# Predicted effects of edits to a minibinder against Minor tail protein

Target, Minor tail protein: MADIVFPGVTAGGPIGQDYLPANYDLVLYKGDFFSMTITLKDAAQAPIDLTGYTAQCSIRPTVGSTEAYNATLTITPALGTVDVLFPSSVTATLTAGDYVWDFQLTQADGNVRTYFTGDVKVYGEVTTP

Starting binder: SEKYYYIEPNYLIEVEDDGKKKTITIYENFLDNLKEVPKDKKKRVYKYFKKHKIKYKGKYIKL

Here is the predicted structure of the unmutated complex.
């Protein structure tokens, strides 16, 4: 297994590439809801105020696919939190297999930052009618 | 619960999963403010950087 070398963890990384999304992989079962809470804090561990932010989280078969499965997102700005929910009604429409996902915030000025990207393994239902 | 630390340039990611709730905390500007970070989080950061052979400001980070 090859080690992953992150370019530019030097004085804030390479010029123009100081910021990269974190890699985090998800596992879902078709038909089961999936939820998580993402909290943004500064280095002093104070919540970052998300007033004016919007959030986006999608699962796709591949990067750039028009086929998308979107989470329901609830932002609590003063707590710096985003609650991410893929309802069972959404996960029931997935076919078992391998997907990709990301999580983004759109700042109040319209600028987008992607915080997570990764793989999604979707398992099919064992029990069928 | 399990904690996973995923570190991208200048922030730390903490993952907690207690079987009922998954929470993920992103600490921004982490590497520029290491003095403010608890020692146990610094230790996990340095373990991650060592495992992935990552340098900060041209040097390996020490606790």
């Amino acid at each position: 297994m090859a080690d992953i070398v992150f370019p530019g963890v030097t004085a804030g990384g390479p010029i123009g590439q100081d910021y990269l999304p974190a890699n985090y992989d998800l596992v879902l079962y078709k038909g089961d809801f999936f939820s998580m809470t993402i909290t943004l804090k500064d280095a002093a561990q104070a919540p970052i105020d998300l007033t004016g932010y919007t959030a986006q989280c999608s699962i796709r078969p591949t990067v750039g696919s028009t086929e998308a499965y979107n989470a329901t997102l609830t932002i609590t700005p003063a707590l710096g939190t985003v609650d991410v929910l893929f309802p069972s009604s959404v996960t029931a429409t997935l076919t078992a297999g391998d997907y990709v996902w990301d999580f983004q915030l759109t700042q109040a000025d319209g600028n987008v930052r992607t915080y997570f990207t990764g793989d999604v393994k979707v398992y099919g239902e064992v029990t069928t009618p | 619960s399990e904690k996973y630390y995923y570190i991208e340039p200048n922030y730390l990611i903490e993952v907690e999963d207690d079987g009922k709730k998954k929470t993920i905390t992103i600490y921004e500007n982490f590497l520029d403010n290491l003095k403010e970070v608890p020692k146990d989080k610094k230790k996990r950061v340095y373990k991650y950087f060592k495992k992935h052979k990552i340098k900060y400001k041209g040097k390996y980070i020490k606790l």

All structures and binding effects reported here are computed predictions; none has been measured.

## Ile7Val + Phe30Tyr + Lys55Gln

The mutant carrying Ile7Val, Phe30Tyr and Lys55Gln is a predicted loser for binding the target, ranking below the starting binder. Ile7 lies in the binder's first strand, Phe30 in a loop after the third strand, and Lys55 in a loop near the C-terminus. Valine shortens a greasy side chain, tyrosine adds a hydroxyl to an aromatic ring, and glutamine removes a positive charge. Neither the starting binder nor the mutant settles into a trustworthy placement on the target, so contacts cannot explain the drop. The starting binder remains the reference.

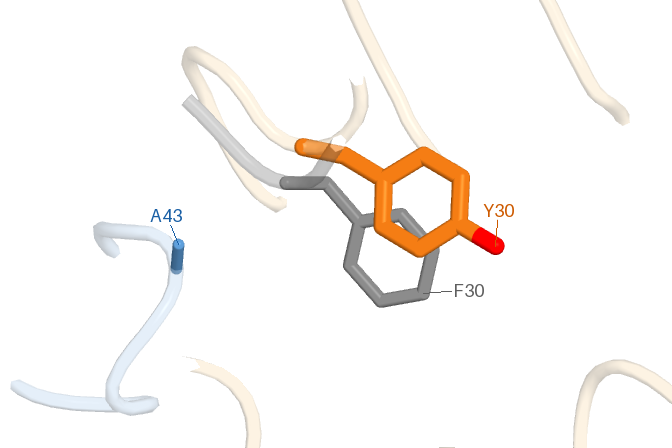
Close-up of Phe30Tyr, with the old side chain in gray, the new one in orange and target residue Ala43 in blue. Each close-up shows one of several predicted models, with close polar atoms joined by dashes; the text counts only contacts that most of the models share.

## Glu8Asp + Lys22Ile

Glu8Asp and Lys22Ile, when placed in the reference, shift predicted binding to the target favorably, and by a large margin. Residue 8 is in the first strand and residue 22 in the third. No reliable contacts exist for the old side chains, but the new ones have a defined site. Asp8 touches target Phe6. Ile22 lies against target Tyr24, Phe34 and Met36, while its backbone hydrogen-bonds with that of target Thr37. A likely reason is that isoleucine suits this greasy, aromatic patch better than a charged lysine, though the two edits are not separated. Both carry forward into the new reference.

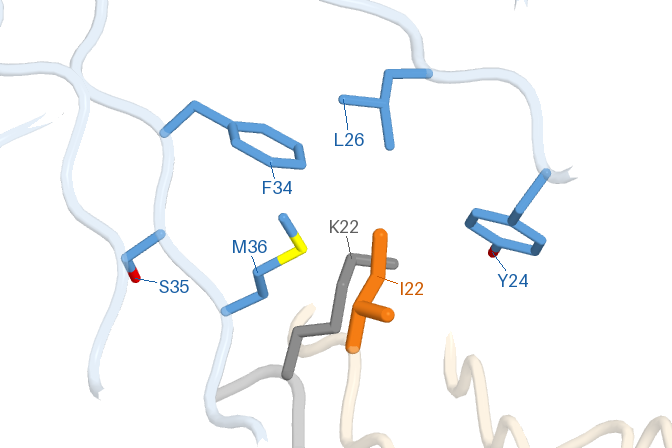
Close-up of Lys22Ile with target residues Tyr24, Leu26, Phe34, Ser35 and Met36.

## Pro9Lys + Ile24Leu + Glu36Lys

It is through Pro9Lys, Ile24Leu and Glu36Lys that the binder is modified next, and its predicted affinity for the target rises. Pro9, in a loop, touches target Phe6 and Tyr19; Lys9 instead lies along target Leu20 and hydrogen-bonds to the backbone of target Pro21. In the third strand, Leu24 keeps Ile24's backbone pairing with target Thr37 and Thr39 and its contacts with Ile38 and Phe116, and adds Tyr24. Loop residue Glu36 touches target Ala44, whereas Lys36 has no steady partner. The binder also shifts on the target, and Asp8 now reaches Ala22 and the backbone of Asn23. Lysine's ability to hydrogen-bond may contribute, but the gain belongs to the trio. All three edits are kept.

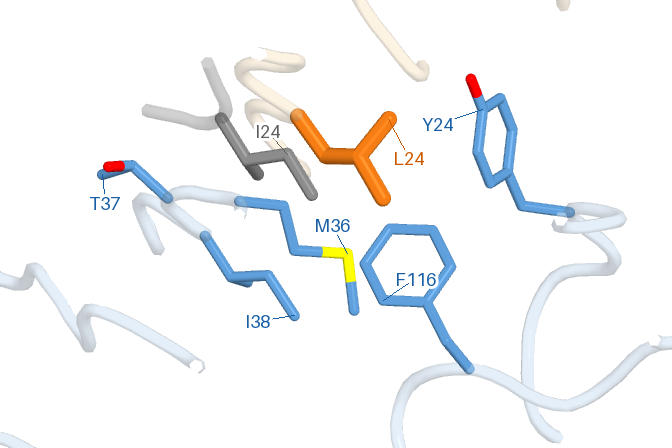
Close-up of Ile24Leu with target residues Tyr24, Met36, Thr37, Ile38 and Phe116.

## Lys9Gly + Leu24Ile + Asn29Gly

In the Lys9Gly, Leu24Ile and Asn29Gly variant, the binder's predicted hold on the target is weaker. Gly9 has no side chain and loses both the contact with target Leu20 and the hydrogen bond to the backbone of Pro21. Ile24 keeps its backbone pairing but exchanges target Ile38 for Met36. In the loop after the third strand, Asn29 touches target Pro14; Gly29 instead forms a hydrogen bond from its backbone to target Tyr19. The loss of lysine's reach is a plausible cause, though the edits arrive together. The reference keeps Lys9, Leu24 and Asn29.

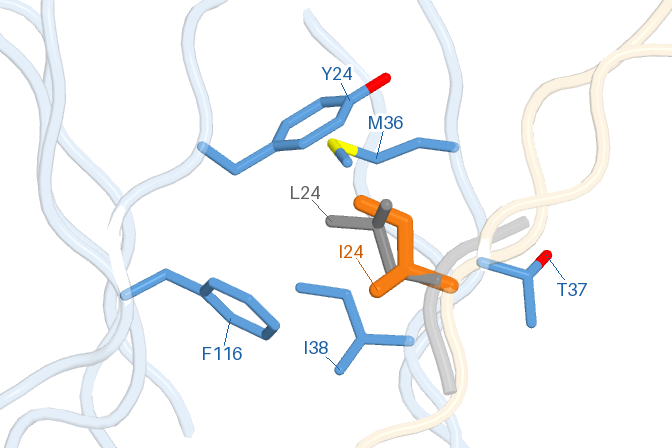
Close-up of Leu24Ile with target residues Tyr24, Met36, Thr37, Ile38 and Phe116.

## Lys41Leu

Lys41Leu, tested alone, is a predicted winner for binding the target. Residue 41 sits in the binder's helix. Lys41 touches target Pro7; Leu41 rests against target Gln45 after the whole binder shifts. In the new placement, Tyr11 gains hydrogen bonds to the backbones of target Asp18 and Leu20, while Ile22 loses its contact with Tyr24. An uncharged, greasy side chain may fit better at this edge, although the shift makes a purely local explanation uncertain. Leu41 joins the reference.

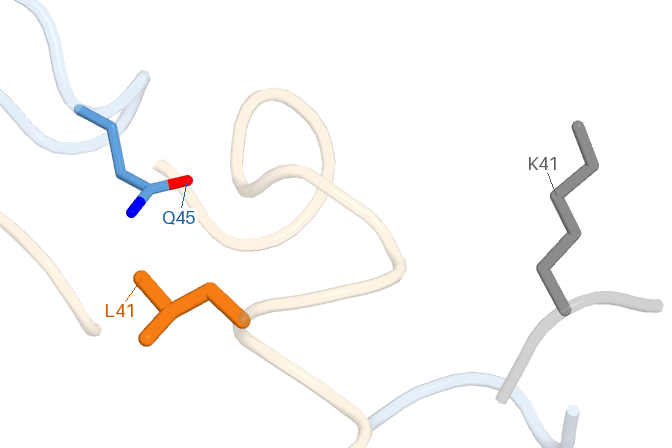
Close-up of Lys41Leu, with the old binder laid onto the new pose and target residue Gln45 drawn.

## Ile13Leu + Tyr27Gln

Ile13Leu and Tyr27Gln, when placed in the reference, shift predicted binding to the target unfavorably, and severely. Ile13, in the second strand, touches target Ala22 and Phe116. Tyr27, at the end of the third, lies against target Lys41 and Gln45. With both replaced, the model no longer finds a dependable placement. Losing the broad aromatic face of Tyr27 may matter, since glutamine is smaller and polar, but the pair cannot be disentangled. Ile13 and Tyr27 stay.

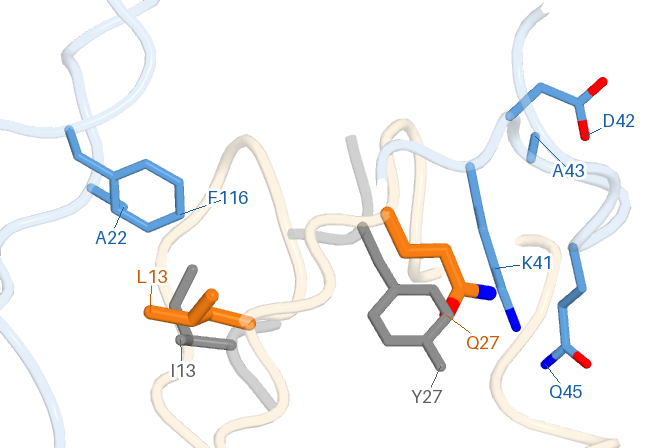
Close-up of Tyr27Gln and Ile13Leu with target residues Ala22, Lys41, Asp42, Ala43, Gln45 and Phe116.

## Asp32Pro + Lys43Glu

It is through Asp32Pro and Lys43Glu that the binder is modified here, and its predicted affinity for the target holds about steady. Asp32, in a loop, sits near target Asp18, which carries the same negative charge; Pro32 removes that clash of charge but gains no steady contact. Lys43, in the helix, touches nothing on the target, and neither does Glu43. The binder shifts somewhat. Relieving the repulsion evidently brings no clear net benefit in this pairing. The reference is unchanged.

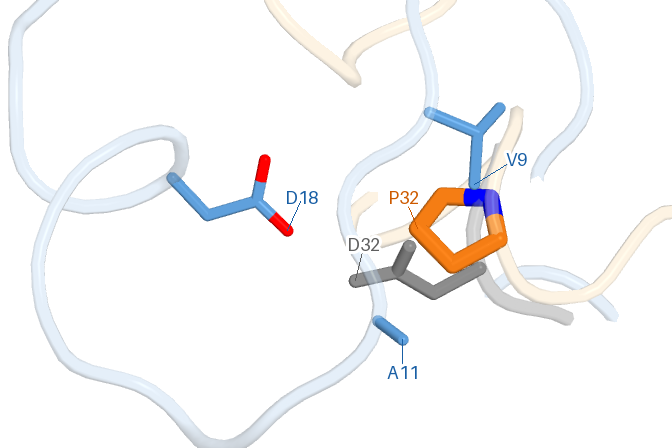
Close-up of Asp32Pro with target residues Val9, Ala11 and Asp18.

## Glu28Pro + Leu34Pro + Leu63Val

In the Glu28Pro, Leu34Pro and Leu63Val variant, the binder's predicted hold on the target is far weaker. Glu28, in the loop after the third strand, pairs through its backbone with target Lys41 and Ala43, forms a salt bridge with Arg113, hydrogen-bonds to Tyr115 and touches Ile48. Pro28 keeps only contacts with Ile48 and Tyr115. Leu34, in a loop, loses target Ile4 and Phe6 when it becomes proline, and Val63 gives up Leu63's faint contact with Ile4. Proline has no charge to pair with Arg113, a likely part of the damage. None of the three edits is kept.

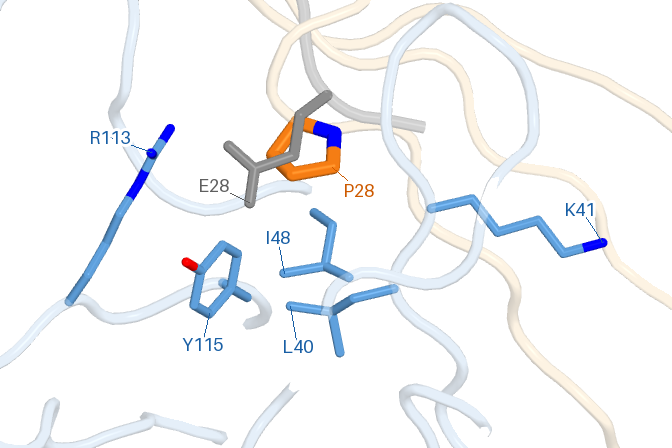
Close-up of Glu28Pro with target residues Leu40, Lys41, Ile48, Arg113 and Tyr115.

## Asp8Ser + Leu34Pro + Val37Lys

The mutant with Asp8Ser, Leu34Pro and Val37Lys is predicted to be a heavy loser for binding the target. Ser8 retains Asp8's contact with target Ala22 and hydrogen bond to the backbone of Asn23. Pro34 again loses target Ile4 and Phe6, and Lys37, in a loop, gives up Val37's contact with Ala43. The binder shifts, and Lys9 loses its hydrogen bond to Pro21. The missing greasy contacts at positions 34 and 37 offer a reasonable explanation, without showing which matters more. The reference stands.

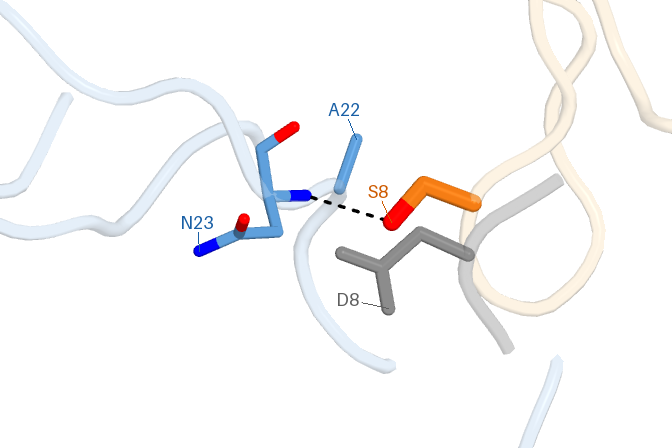
Close-up of Asp8Ser with target residues Ala22 and Asn23.

## Asp8Ser + Ile22Met + Leu31Ala

Asp8Ser, Ile22Met and Leu31Ala, when placed in the reference, shift predicted binding to the target strongly in the unfavorable direction. This time Ser8 loses target Ala22 and Asn23, leaving only a faint touch on Asp18. Met22 keeps the backbone pairing with Thr37 and even adds Tyr24 and Met36 to its contact with Phe34. Loop residue Leu31 touches target Phe6, but the smaller Ala31 does not. The binder also shifts. Lost contact at positions 8 and 31 may outweigh the gains at 22, but the edits are not isolated. All three original residues remain.

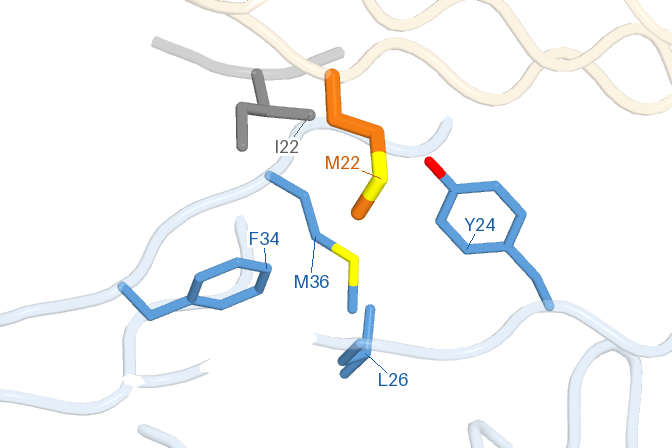
Close-up of Ile22Met with target residues Tyr24, Leu26, Phe34 and Met36.

## Ile26Val

It is through Ile26Val alone that the binder is modified, and its predicted affinity for the target falls. Ile26 is in the third strand, where its backbone pairs with target Thr39 and Lys41 and its side chain touches Leu40 and Phe116. Val26 keeps the pairing and Phe116 but loses Leu40. Valine is smaller, so reduced greasy contact is a likely cause. Tyr11 also loses its hydrogen bonds to the backbones of Asp18 and Leu20, which may add to the cost. Ile26 is retained.

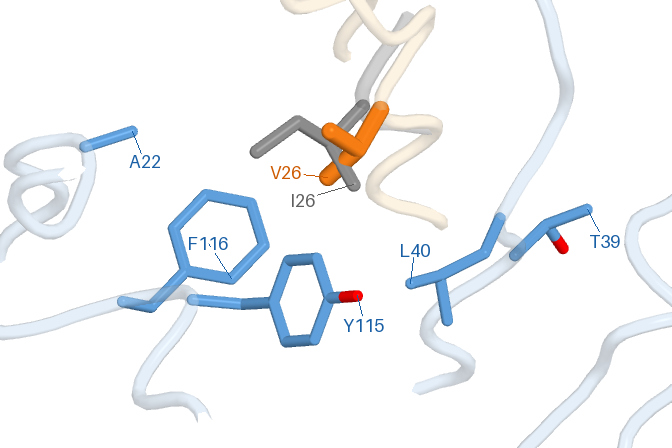
Close-up of Ile26Val with target residues Ala22, Thr39, Leu40, Tyr115 and Phe116.

## Tyr4His + Glu28Asp + Asp32Glu

In the Tyr4His, Glu28Asp and Asp32Glu variant, the binder's predicted hold on the target is stronger. Tyr4, in the first strand, only grazes target Tyr24, and His4 has no steady contact. Asp28 preserves the backbone pairing with Lys41 and Ala43 and the salt bridge with Arg113, but gives up Ile48 and the hydrogen bond to Tyr115. Asp32 sits near the like-charged Asp18, while Glu32 lightly touches Pro14. These contacts do not clearly account for the gain, and no single edit can claim it. All three enter the reference.

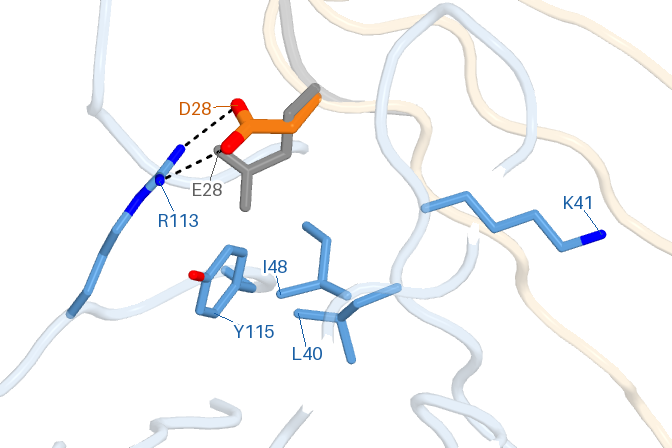
Close-up of Glu28Asp with target residues Leu40, Lys41, Ile48, Arg113 and Tyr115.

## Tyr11Phe

Tyr11Phe, a single edit in the second strand, is a predicted loser for binding the target. Tyr11 hydrogen-bonds to the backbone of target Leu20 and to Arg113, and rests against Ala22. Phe11 still touches Ala22 and Arg113, but both hydrogen bonds are gone. Phenylalanine keeps the ring and lacks the hydroxyl, so the loss of polar contact is the likely reason. The reference keeps Tyr11.

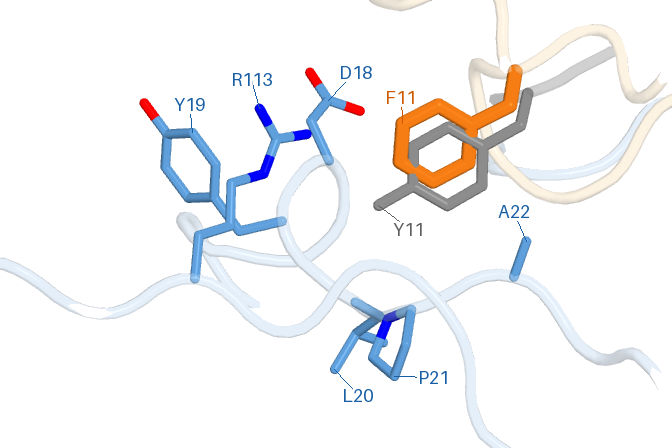
Close-up of Tyr11Phe with target residues Asp18, Tyr19, Leu20, Pro21, Ala22 and Arg113.

## Lys3Ser + His4Phe + Asn29Gly

Lys3Ser, His4Phe and Asn29Gly, when placed in the reference, shift predicted binding to the target unfavorably. Residue 3, in a loop near the N-terminus, and residue 4, in the first strand, have no steady target contact before or after. Residue 29 grazes target Ala43 both as asparagine and as glycine. The contacts therefore leave the decline unexplained. None of the edits is adopted.

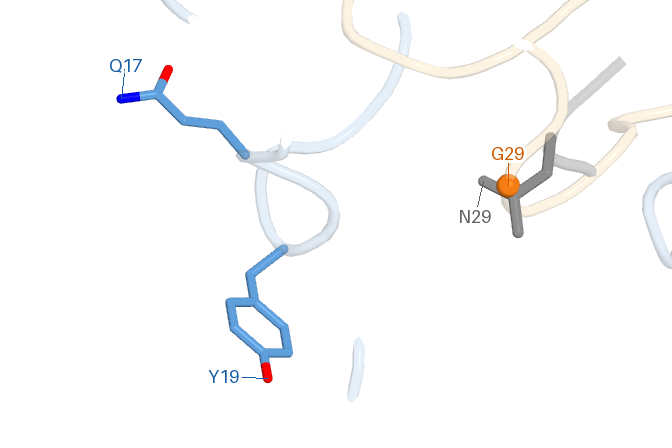
Close-up of Asn29Gly with target residues Gln17 and Tyr19.

## Lys9Gln + Tyr11Leu + Leu41Lys

It is through Lys9Gln, Tyr11Leu and Leu41Lys that the binder is modified, and its predicted affinity for the target falls sharply. The reference holds target Leu20 and Pro21 through Lys9, Leu20, Ala22 and Arg113 through Tyr11, and Gln45 through Leu41. The mutant has no dependable placement, so its replacement contacts cannot be read. Leucine cannot supply tyrosine's side-chain hydrogen bonds, a probable contributor among three simultaneous changes. Lys9, Tyr11 and Leu41 remain.

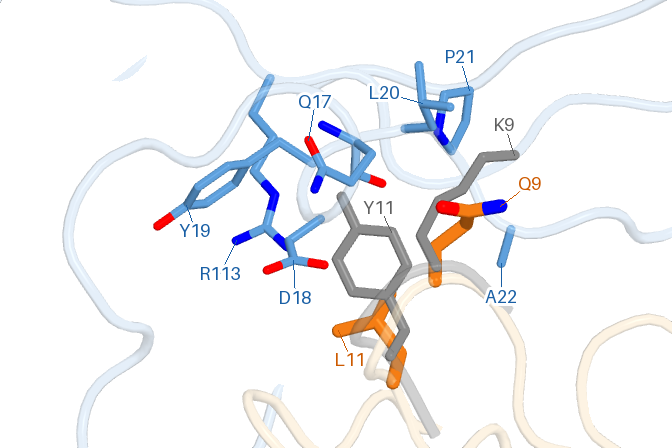
Close-up of Tyr11Leu and Lys9Gln with target residues Gln17, Asp18, Tyr19, Leu20, Pro21, Ala22 and Arg113.

## Lys3Ser + Tyr60Glu

In the Lys3Ser and Tyr60Glu variant, the binder's predicted hold on the target is about unchanged. Both residues lie in loops, near opposite ends of the chain, and neither has a steady target contact before or after. Tyr11 additionally touches target Leu20, with no clear benefit. Changes in charge and size away from the interface plausibly matter little. The reference is not replaced.

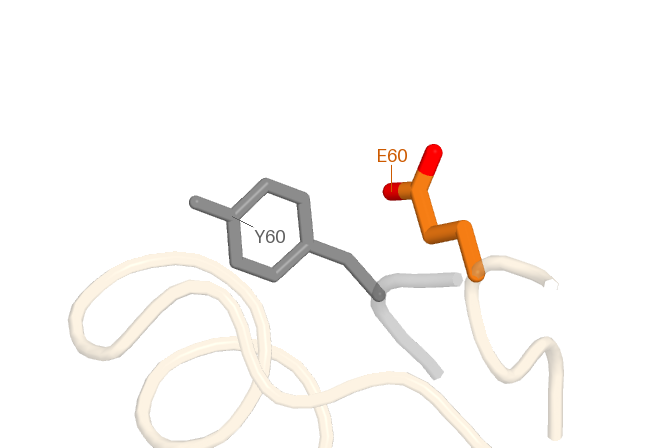
Close-up of Tyr60Glu, with no target residue close enough to be drawn.

## Best predicted design

The best design is the mutant that brought in His4, Asp28 and Glu32, on top of the earlier Asp8, Lys9, Ile22, Leu24, Lys36 and Leu41. It is predicted to bind far better than the starting binder.

Final binder: SEKHYYIDKNYLIEVEDDGKKITLTIYDNFLENLKKVPKDLKKRVYKYFKKHKIKYKGKYIKL

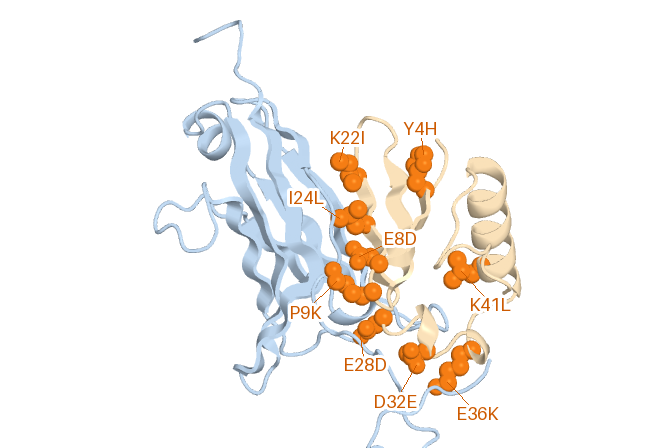
The whole final complex, with the target in pale blue, the binder in pale orange and the side chains that differ from the start as orange spheres.

## What this target wants from a binder

The predictions favor a third strand that pairs with target residues Thr37 to Lys41 and presents greasy side chains. Ile26 has the clearest support, since shortening it to valine alone weakens predicted binding. Leucine at 24 is favored over isoleucine in both comparisons, though always with other edits. Isoleucine at 22 arrives with the largest gain, and methionine there appears only in a poor combination. Ile13 and Tyr27 are best kept, with their separate roles unresolved.

Around target Leu20 to Asn23, polar reach matters. Tyr11 needs both its ring and its hydroxyl, as the phenylalanine edit indicates. Lysine at 9 is favored over proline, glycine and glutamine, and aspartate at 8 over serine, but only within combinations.

At the other edge, an acid at 28 can pair with Arg113; aspartate is in the best design, while proline belongs to a far weaker one. Leucine at 41 beats lysine when tested alone. Val37 and Leu34 supply greasy contact worth preserving, and proline at 34 appears in two severe losses.

The predictions advise against trimming these greasy contacts, removing Tyr11's hydroxyl, or placing glycine at 29, which accompanies two declines. Positions 3, 43 and 60 look more tolerant, within the few substitutions tried.